# Substitutions in an antibody Fv against a heavy-metal-associated domain

The target is a heavy-metal-associated domain-containing protein from Bacteriovoracaceae.

Target sequence: MNKMVLVLSLIFSQSIFAAGKIDITVKGMVCSFCSQGITKKFKEEGVKDVKVDLTNHLVSLELADNQKLDNARIETILKDSGYGVEKIEIK

Starting Fv, numbered sequentially along each chain: VH: EVQLVESGGGLVQPGGSLRLSCAASGFTVRGGGMHWVRQAPGKGLEWVASIYQYWELISYADSVKGRFTISADTSKNTAYLQMNSLRAEDTAVYYCARSWFGALEYWGQGTLVTVSS VL: DIQMTQSPSSLSASVGDRVTITCRASQSILLALAWYQQKPGKAPKLLIYSASSLQSGVPSRFSGSRSGTDFTLTISSLQPEDFATYYCQQSYSERGTFGQGTKVEIK

Here is the predicted structure of the unmutated complex.
């Protein structure tokens, strides 16, 4: 009983610390070429993957293992791109 | 306060060159997009060129590609339009604009370029 | 290039009239449309961005809407200061093309 709970706890803890996901709702992001520029800049931050959804004004980041990317840095990258941040959701 | 001030317009002969400047204040030209839009006398607005320096992206209207060069100098907070091989149809007021939220939010007052013999 | 076809090219209206100007894109541009106002001898002024978002400082009588590739600027009750030329612009592509303009004149 205790061995199985401990092993499950450790496995579950390791899964919780797997690569994080961040969803960003971006104000004013309507251009098709935005995905190139935004993807480039978030890739330079070392994120694993970037998806841009122009219909929902959404940038989805998949972080590398143990990567942290704080909200202030995200806002700076998007401000330098010419956009505002409406919402940041850490998944 | 955001301001854009164009300069460098004037009278030039066909085949000549001019360099337009757009001095910016209240934001850095590195971020967002800088644009040139022209308006021939009595005509509508025509997009000419854009630079997104942060993204390293530059684009031109077909009518000016190969003759005009857009650039930006972050140290002077200034965008430029180098215009070579000028033609009579390039005669226009040239506006500098800054994009924010996917639209041209700030405009300068324009500088007149006249190309005539 | 994405063509922006604006109509009408001109219209005459009286103060208090509801004015509607349309702009059609030659392909889908999603919400990437802006509207500008220009008075003689002046630079254009942004009214609407992202198809329907009102720019700060613009009166609420201005509104924008989209149906597919058709975009509409509406002035609900025309004021004397609204006699001007209006332009749409797509910002979907990096080659941000304008409509040809609509001149709104006093009747």
């Amino acid at each position: 009983m205790n061995k199985m709970v401990l092993v499950l706890s450790l496995i579950f803890s390791q899964s919780i610390f797997a690569a994080g996901k961040i969803d960003i709702t971006v104000k004013g992001m309507v251009c098709s070429f935005c995905s190139q520029g935004i993807t480039k800049k978030f890739k330079e931050e070392g994120v694993k993957d970037v998806k841009v959804d122009l219909t929902n004004h959404l940038v989805s980041l998949e972080l590398a293992d143990n990567q942290k990317l704080d909200n202030a840095r995200i806002e700076t990258i998007l401000k330098d791109s010419g956009y505002g941040v409406e919402k940041i959701e850490i998944k | 306060e955001v301001q854009l001030v164009e300069s460098g317009g004037g009278l030039v002969q066909p085949g000549g060159s001019l360099r337009l400047s757009c001095a910016a204040s209240g934001f850095t030209v590195r971020g967002g997009g800088m644009h040139w839009v022209r308006q021939a006398p009595g005509k509508g607005l025509e997009w000419v060129a854009s630079i997104y320096q942060y993204w390293e992206l530059i684009s031109y209207a077909d009518s000016v590609k190969g003759r005009f060069t857009i650039s930006a100098d972050t140290s002077k907070n200034t965008a430029y339009l180098q215009m070579n091989s000028l033609r009579a149809e390039d005669t226009a007021v040239y506006y500098c604009a800054r994009s924010w939220f996917g639209a041209l939010e700030y405009w300068g007052q324009g500088t007149l370029v006249t190309v005539s013999s | 290039d994405i063509q922006m076809t604006q109509s009408p090219s001109s219209l005459s209206a009286s103060v208090g009239d509801r004015v509607t100007i349309t702009c059609r894109a030659s392909q889908s541009i999603l919400l990437a449309l802006a509207w500008y106002q220009q008075k003689p001898g002046k630079a254009p002024k942004l009214l609407i961005y992202s198809a329907s978002s009102l720019q700060s400082g613009v009166p609420s009588r201005f509104s924008g809407s989209r149906s597919g590739t058709d975009f509409t600027l509406t002035i609900s009750s025309l004021q004397p200061e609204d006699f001007a030329t209006y332009y749409c612009q797509q910002s979907y592509s990096e080659r941000g093309t304008f409509g040809q303009g609509t001149k709104v004149e006093i009747k």

All structures and binding outcomes described here are predictions, with no experimental measurements behind them.

## Heavy-chain W100F

Carrying heavy-chain W100F, the Fv is predicted to attach about as firmly as the starting design, which remains the reference. In CDR-H3, the smaller ring keeps its contacts with target K79 and G82 and gives up target Y83, apparently at little cost.

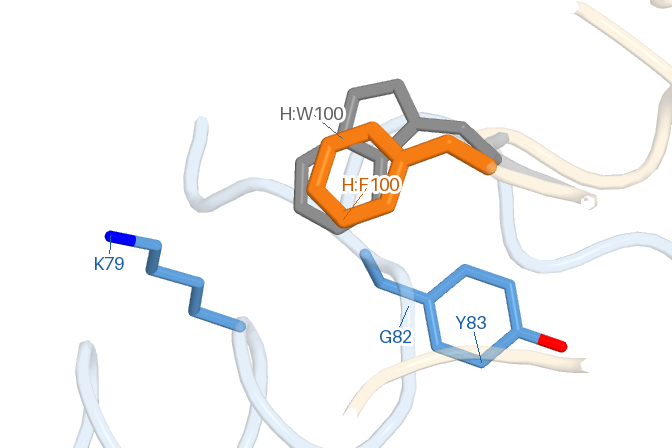
Heavy-chain W100F, with the old side chain in gray, the new one in orange, and target K79, G82 and Y83 in blue. Throughout, dashed lines are the polar contacts of just the one model drawn; some don't hold up in repeat predictions, and the text doesn't count them.

## Heavy-chain Y52D

Predicted binding deteriorates sharply after heavy-chain Y52D. The CDR-H2 tyrosine rests against target F33, whereas the aspartate cannot be placed reliably. A short, charged side chain is probably a poor partner for that phenyl ring.

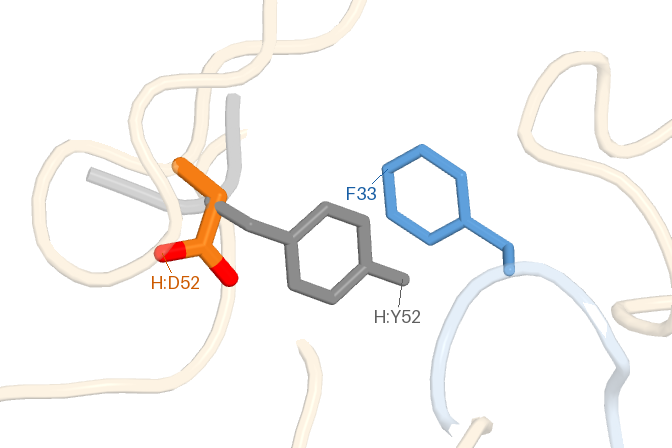
Heavy-chain Y52D beside target F33.

## Light-chain S93V

For light-chain S93V, the computed verdict is neutral. Serine and valine alike only graze target S32 and F33 from CDR-L3, suggesting a peripheral position, and serine is retained.

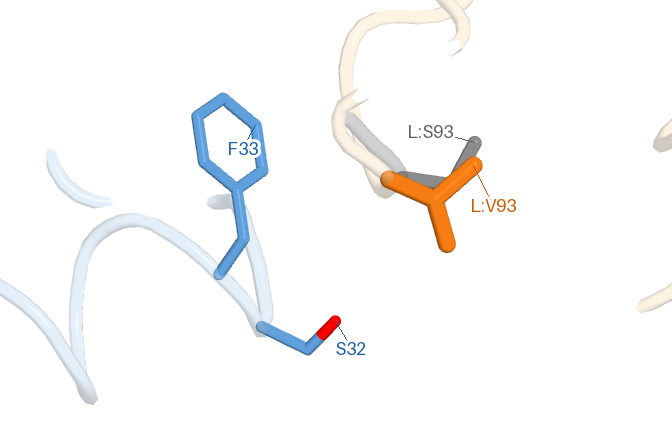
Light-chain S93V beside target S32 and F33.

## Light-chain Y49W+Y92W

Against the reference, light-chain Y49W+Y92W is predicted to win on binding, and both substitutions are carried forward. In CDR-L3, Y92 engages only target S32. W92 keeps the backbone-to-backbone hydrogen bond to that serine, loses a second hydrogen bond, and spreads across target V30, C31 and L54. Framework Y49 has no stable target contact, and W49 only brushes target G28.

Nearby, light-chain L31 gains contact with target V30, while light-chain L30 loses its packing against target L54. Broader nonpolar coverage by W92 is a plausible explanation, but neither substitution is tested alone.

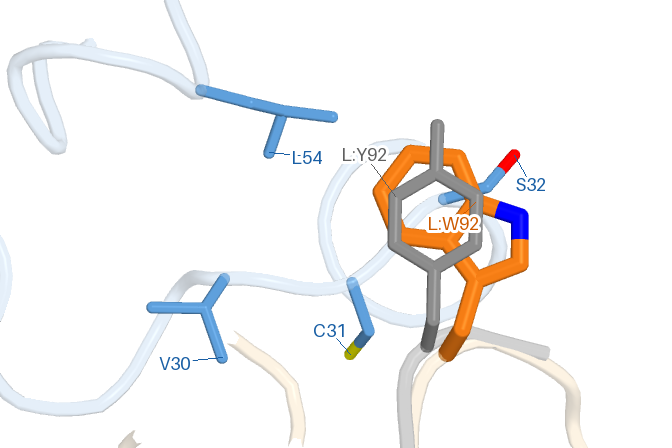
Light-chain Y92W with target V30, C31, S32 and L54.

## Heavy-chain Y54W

Next to the reference, the heavy-chain Y54W mutant is predicted to bind far worse. The CDR-H2 tyrosine lies against target K41, D80 and S81 and makes a backbone hydrogen bond to the lysine. Tryptophan retains only the packing against that lysine.

Heavy-chain W55 also loses hydrogen bonds to target K40 and S81, and heavy-chain R30 loses its salt bridge to target D80. Although new hydrogen bonds form elsewhere, the larger ring appears to disrupt a closely fitted polar network.

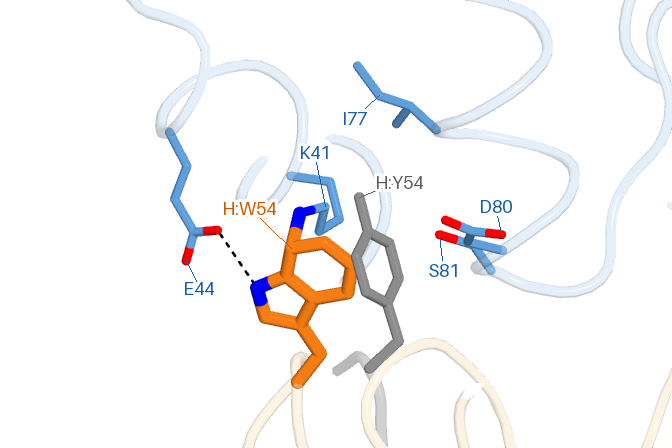
Heavy-chain Y54W among target K41, E44, I77, D80 and S81.

## Heavy-chain G102A

With heavy-chain G102A, the Fv is expected to attach with similar firmness, so glycine stays. This CDR-H3 residue skims target G28 and Y83, and the added methyl brings only glancing contact with target V30 and C31.

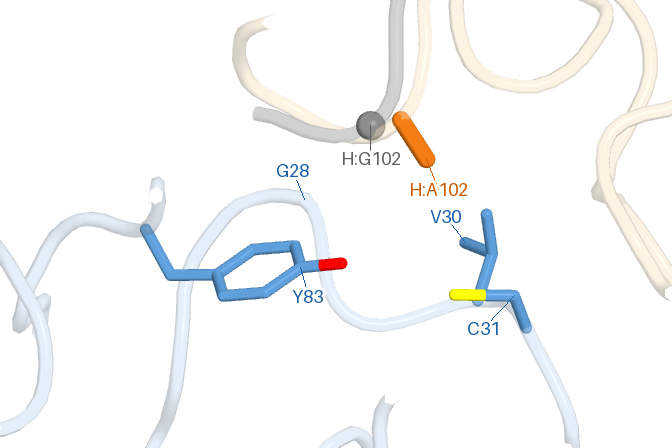
Heavy-chain G102A near target G28, V30, C31 and Y83.

## Heavy-chain R30K + light-chain I29L

Modelled binding remains comparable after heavy-chain R30K + light-chain I29L, and neither is kept. The arginine's salt bridge from CDR-H1 to target D80 gives way to a marginal lysine contact. In CDR-L1, either isomer only just reaches target V30. The bridge may be dispensable, or its loss may be offset by a new contact between light-chain A32 and target C31.

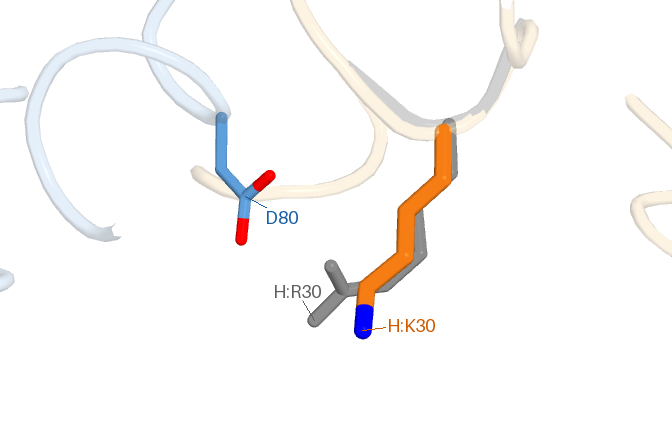
Heavy-chain R30K beside target D80.

## Heavy-chain F101L

Heavy-chain F101L registers a predicted gain, and this mutant becomes the reference. Both residues sit against target K27 and Y83 and form a main-chain hydrogen bond with target G82. Neighboring heavy-chain W100 gains packing against target Y83, so the smaller leucine may let CDR-H3 settle more closely.

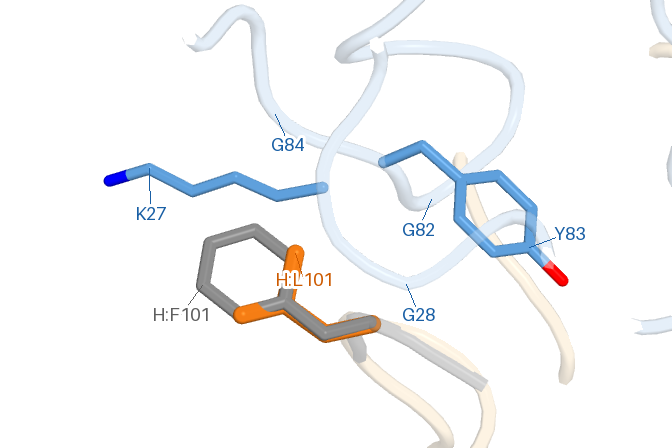
Heavy-chain F101L with target K27, G28, G82, Y83 and G84.

## Light-chain L31I

Against the reference, light-chain L31I is a predicted tie and is not adopted. Isoleucine preserves this CDR-L1 contact with target V30 and adds target H57, but either aliphatic shape seems sufficient.

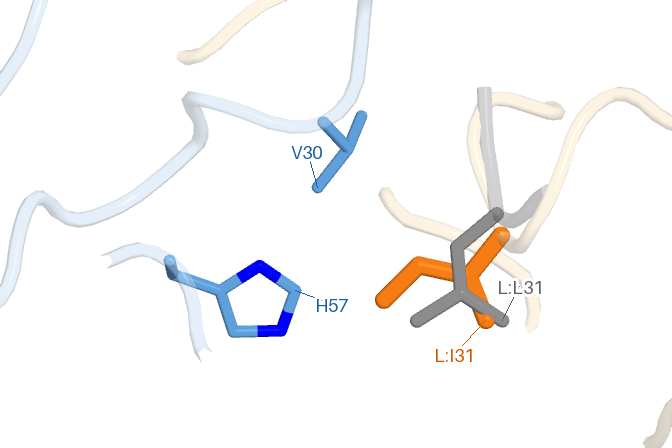
Light-chain L31I beside target V30 and H57.

## Heavy-chain W100F alongside L101

Compared with the current reference, the heavy-chain W100F mutant is predicted to bind worse. Phenylalanine now keeps target G82 and Y83 but loses target K79, which it retains in the starting background, where the substitution is neutral. Tryptophan spans all three, and the value of that reach seems to depend on the surrounding residues.

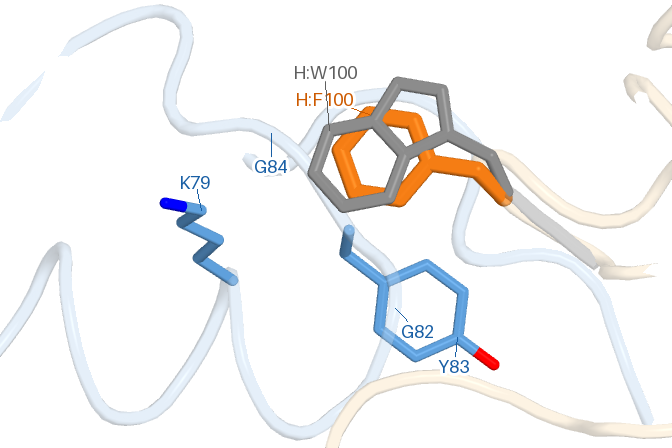
Heavy-chain W100F with target K79, G82, Y83 and G84.

## Heavy-chain G32S + light-chain E94N

Carrying heavy-chain G32S + light-chain E94N, the Fv is expected to attach far less firmly. In CDR-H1, serine loses the glycine's main-chain hydrogen bond with target D80, while light-chain residue 94 contacts target F33 either way. Heavy-chain W55 loses its hydrogen bond to target G37, and light-chain L31 and W92 no longer press against target V30. Crowding at the glycine site is plausible, although the two substitutions are not separated.

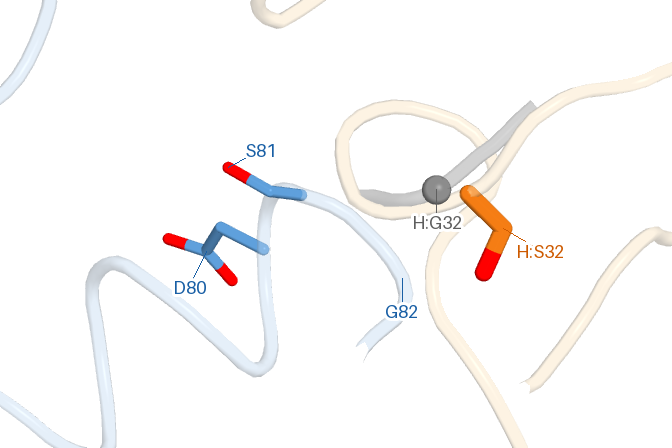
Heavy-chain G32S near target D80, S81 and G82.

## Heavy-chain Y54F+W100F

Predicted binding deteriorates after heavy-chain Y54F+W100F. F54 preserves the tyrosine's contacts and adds target I77, while F100 again loses target K79. Since W100F alone is unfavorable in this background, the result need not reflect removal of the tyrosine hydroxyl.

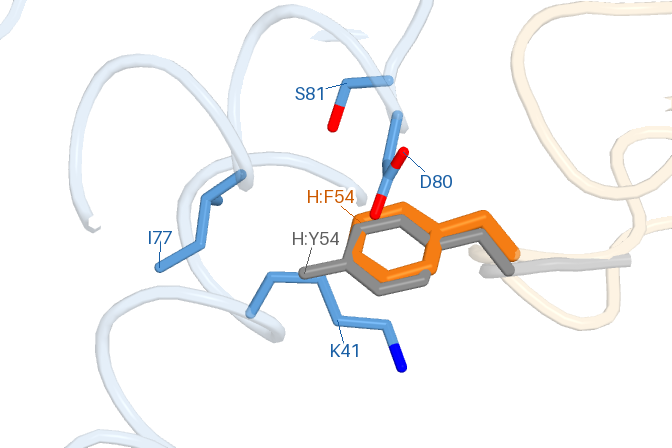
Heavy-chain Y54F among target K41, I77, D80 and S81.

## Heavy-chain G32P+Y52L

For heavy-chain G32P+Y52L, the computed verdict is a large loss. Proline, which lacks an amide hydrogen and restricts the backbone, meets target G82 but forfeits the hydrogen bond with target D80. Leucine maintains the tyrosine's contact with target F33. The heavy-chain R30 salt bridge also disappears, as do hydrogen bonds from heavy-chain W55 to target G37 and K40. Proline may distort CDR-H1, though a cost from leucine cannot be excluded.

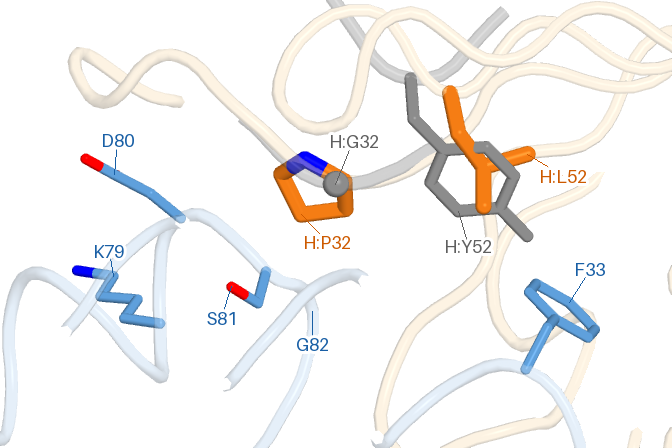
Heavy-chain G32P+Y52L with target F33, K79, D80, S81 and G82.

## Light-chain L30F

Light-chain L30F is predicted to beat the reference on binding and is carried forward. Leucine makes only faint contact with target V30 and L54, whereas phenylalanine lies against both. Light-chain S50 also gains contact with target V30. The ring probably lets CDR-L1 cover this hydrophobic patch more fully.

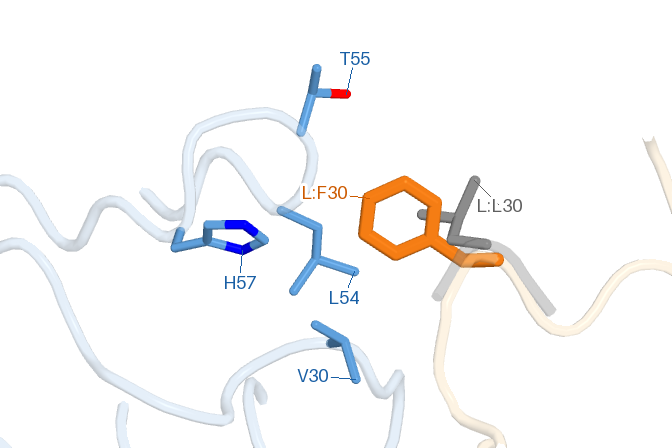
Light-chain L30F with target V30, L54, T55 and H57.

## Heavy-chain L101M + light-chain W92T

Next to the new reference, the heavy-chain L101M + light-chain W92T mutant is predicted to bind worse. Methionine keeps target K27 and the hydrogen bond with target G82 but loses target Y83. Threonine merely grazes target C31, S32 and F33, lacking the tryptophan's broad packing and main-chain hydrogen bond. Either loss could contribute.

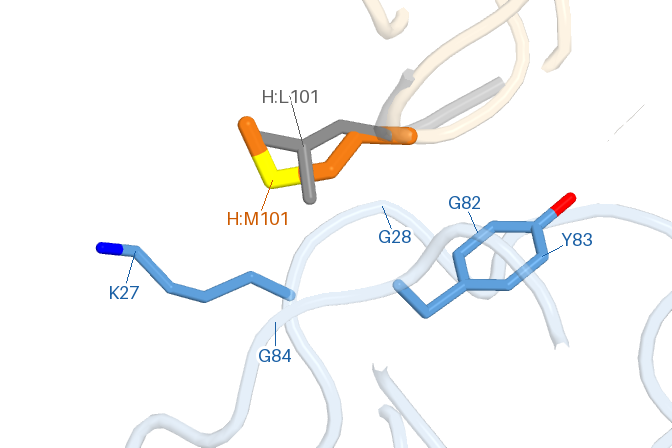
Heavy-chain L101M with target K27, G28, G82, Y83 and G84.

## Heavy-chain G32D

With heavy-chain G32D, the Fv is expected to attach much less firmly. Aspartate loses the main-chain hydrogen bond with target D80 and finds no lasting contact in its place. Charge repulsion may contribute, but the serine and proline mutants lose the same bond, suggesting that this close approach requires glycine.

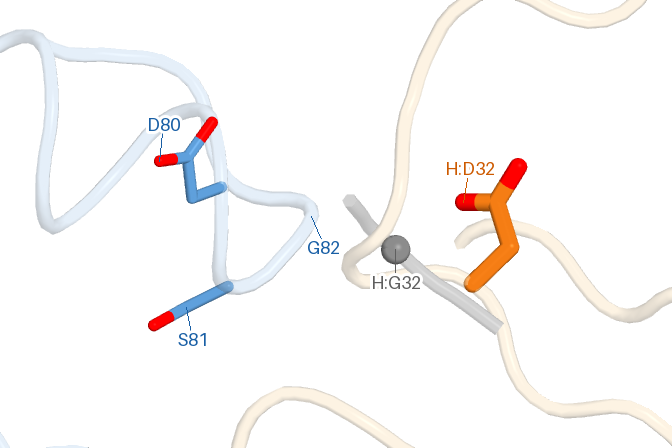
Heavy-chain G32D near target D80, S81 and G82.

## Heavy-chain F101L + light-chain L30F+Y49W+Y92W

The best design combines these substitutions. It is predicted to bind far better than the starting Fv, and its interface is modelled with confidence.

Final Fv: VH: EVQLVESGGGLVQPGGSLRLSCAASGFTVRGGGMHWVRQAPGKGLEWVASIYQYWELISYADSVKGRFTISADTSKNTAYLQMNSLRAEDTAVYYCARSWLGALEYWGQGTLVTVSS VL: DIQMTQSPSSLSASVGDRVTITCRASQSIFLALAWYQQKPGKAPKLLIWSASSLQSGVPSRFSGSRSGTDFTLTISSLQPEDFATYYCQQSWSERGTFGQGTKVEIK

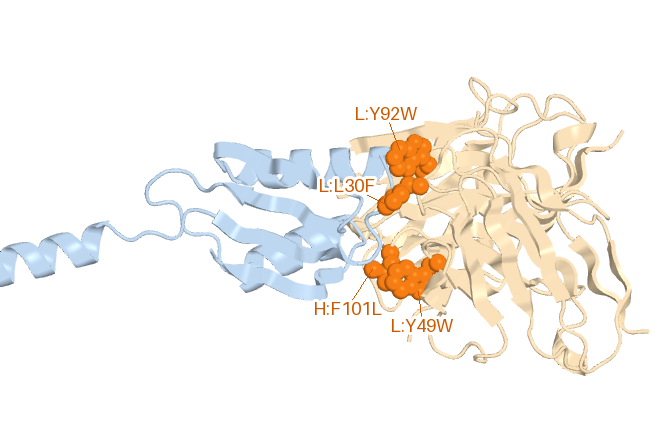
The final complex, with the target in pale blue, the Fv in pale orange and side chains that differ from the start as orange spheres.

## What the predictions favor

On the light chain, the predictions favor large aromatic residues over target V30 and L54: F30 and W92, the latter supported as a gain only together with W49.

On the heavy chain, they favor G32 for backbone pairing with target D80, Y52 against target F33, and a tyrosine-sized ring at position 54 beside target K41. In CDR-H3, W100 spans target K79, G82 and Y83, and leucine is preferred to phenylalanine at position 101. Heavy-chain W55 is never varied, but its packing and hydrogen bonds along the target helices suggest a central role.

The predictions argue against replacing heavy-chain G32, putting aspartate at heavy-chain 52, enlarging heavy-chain 54 to tryptophan, or shrinking heavy-chain W100 in the improved background. Shrinking light-chain W92 is also suspect. Conservative changes at lightly engaged positions make little predicted difference.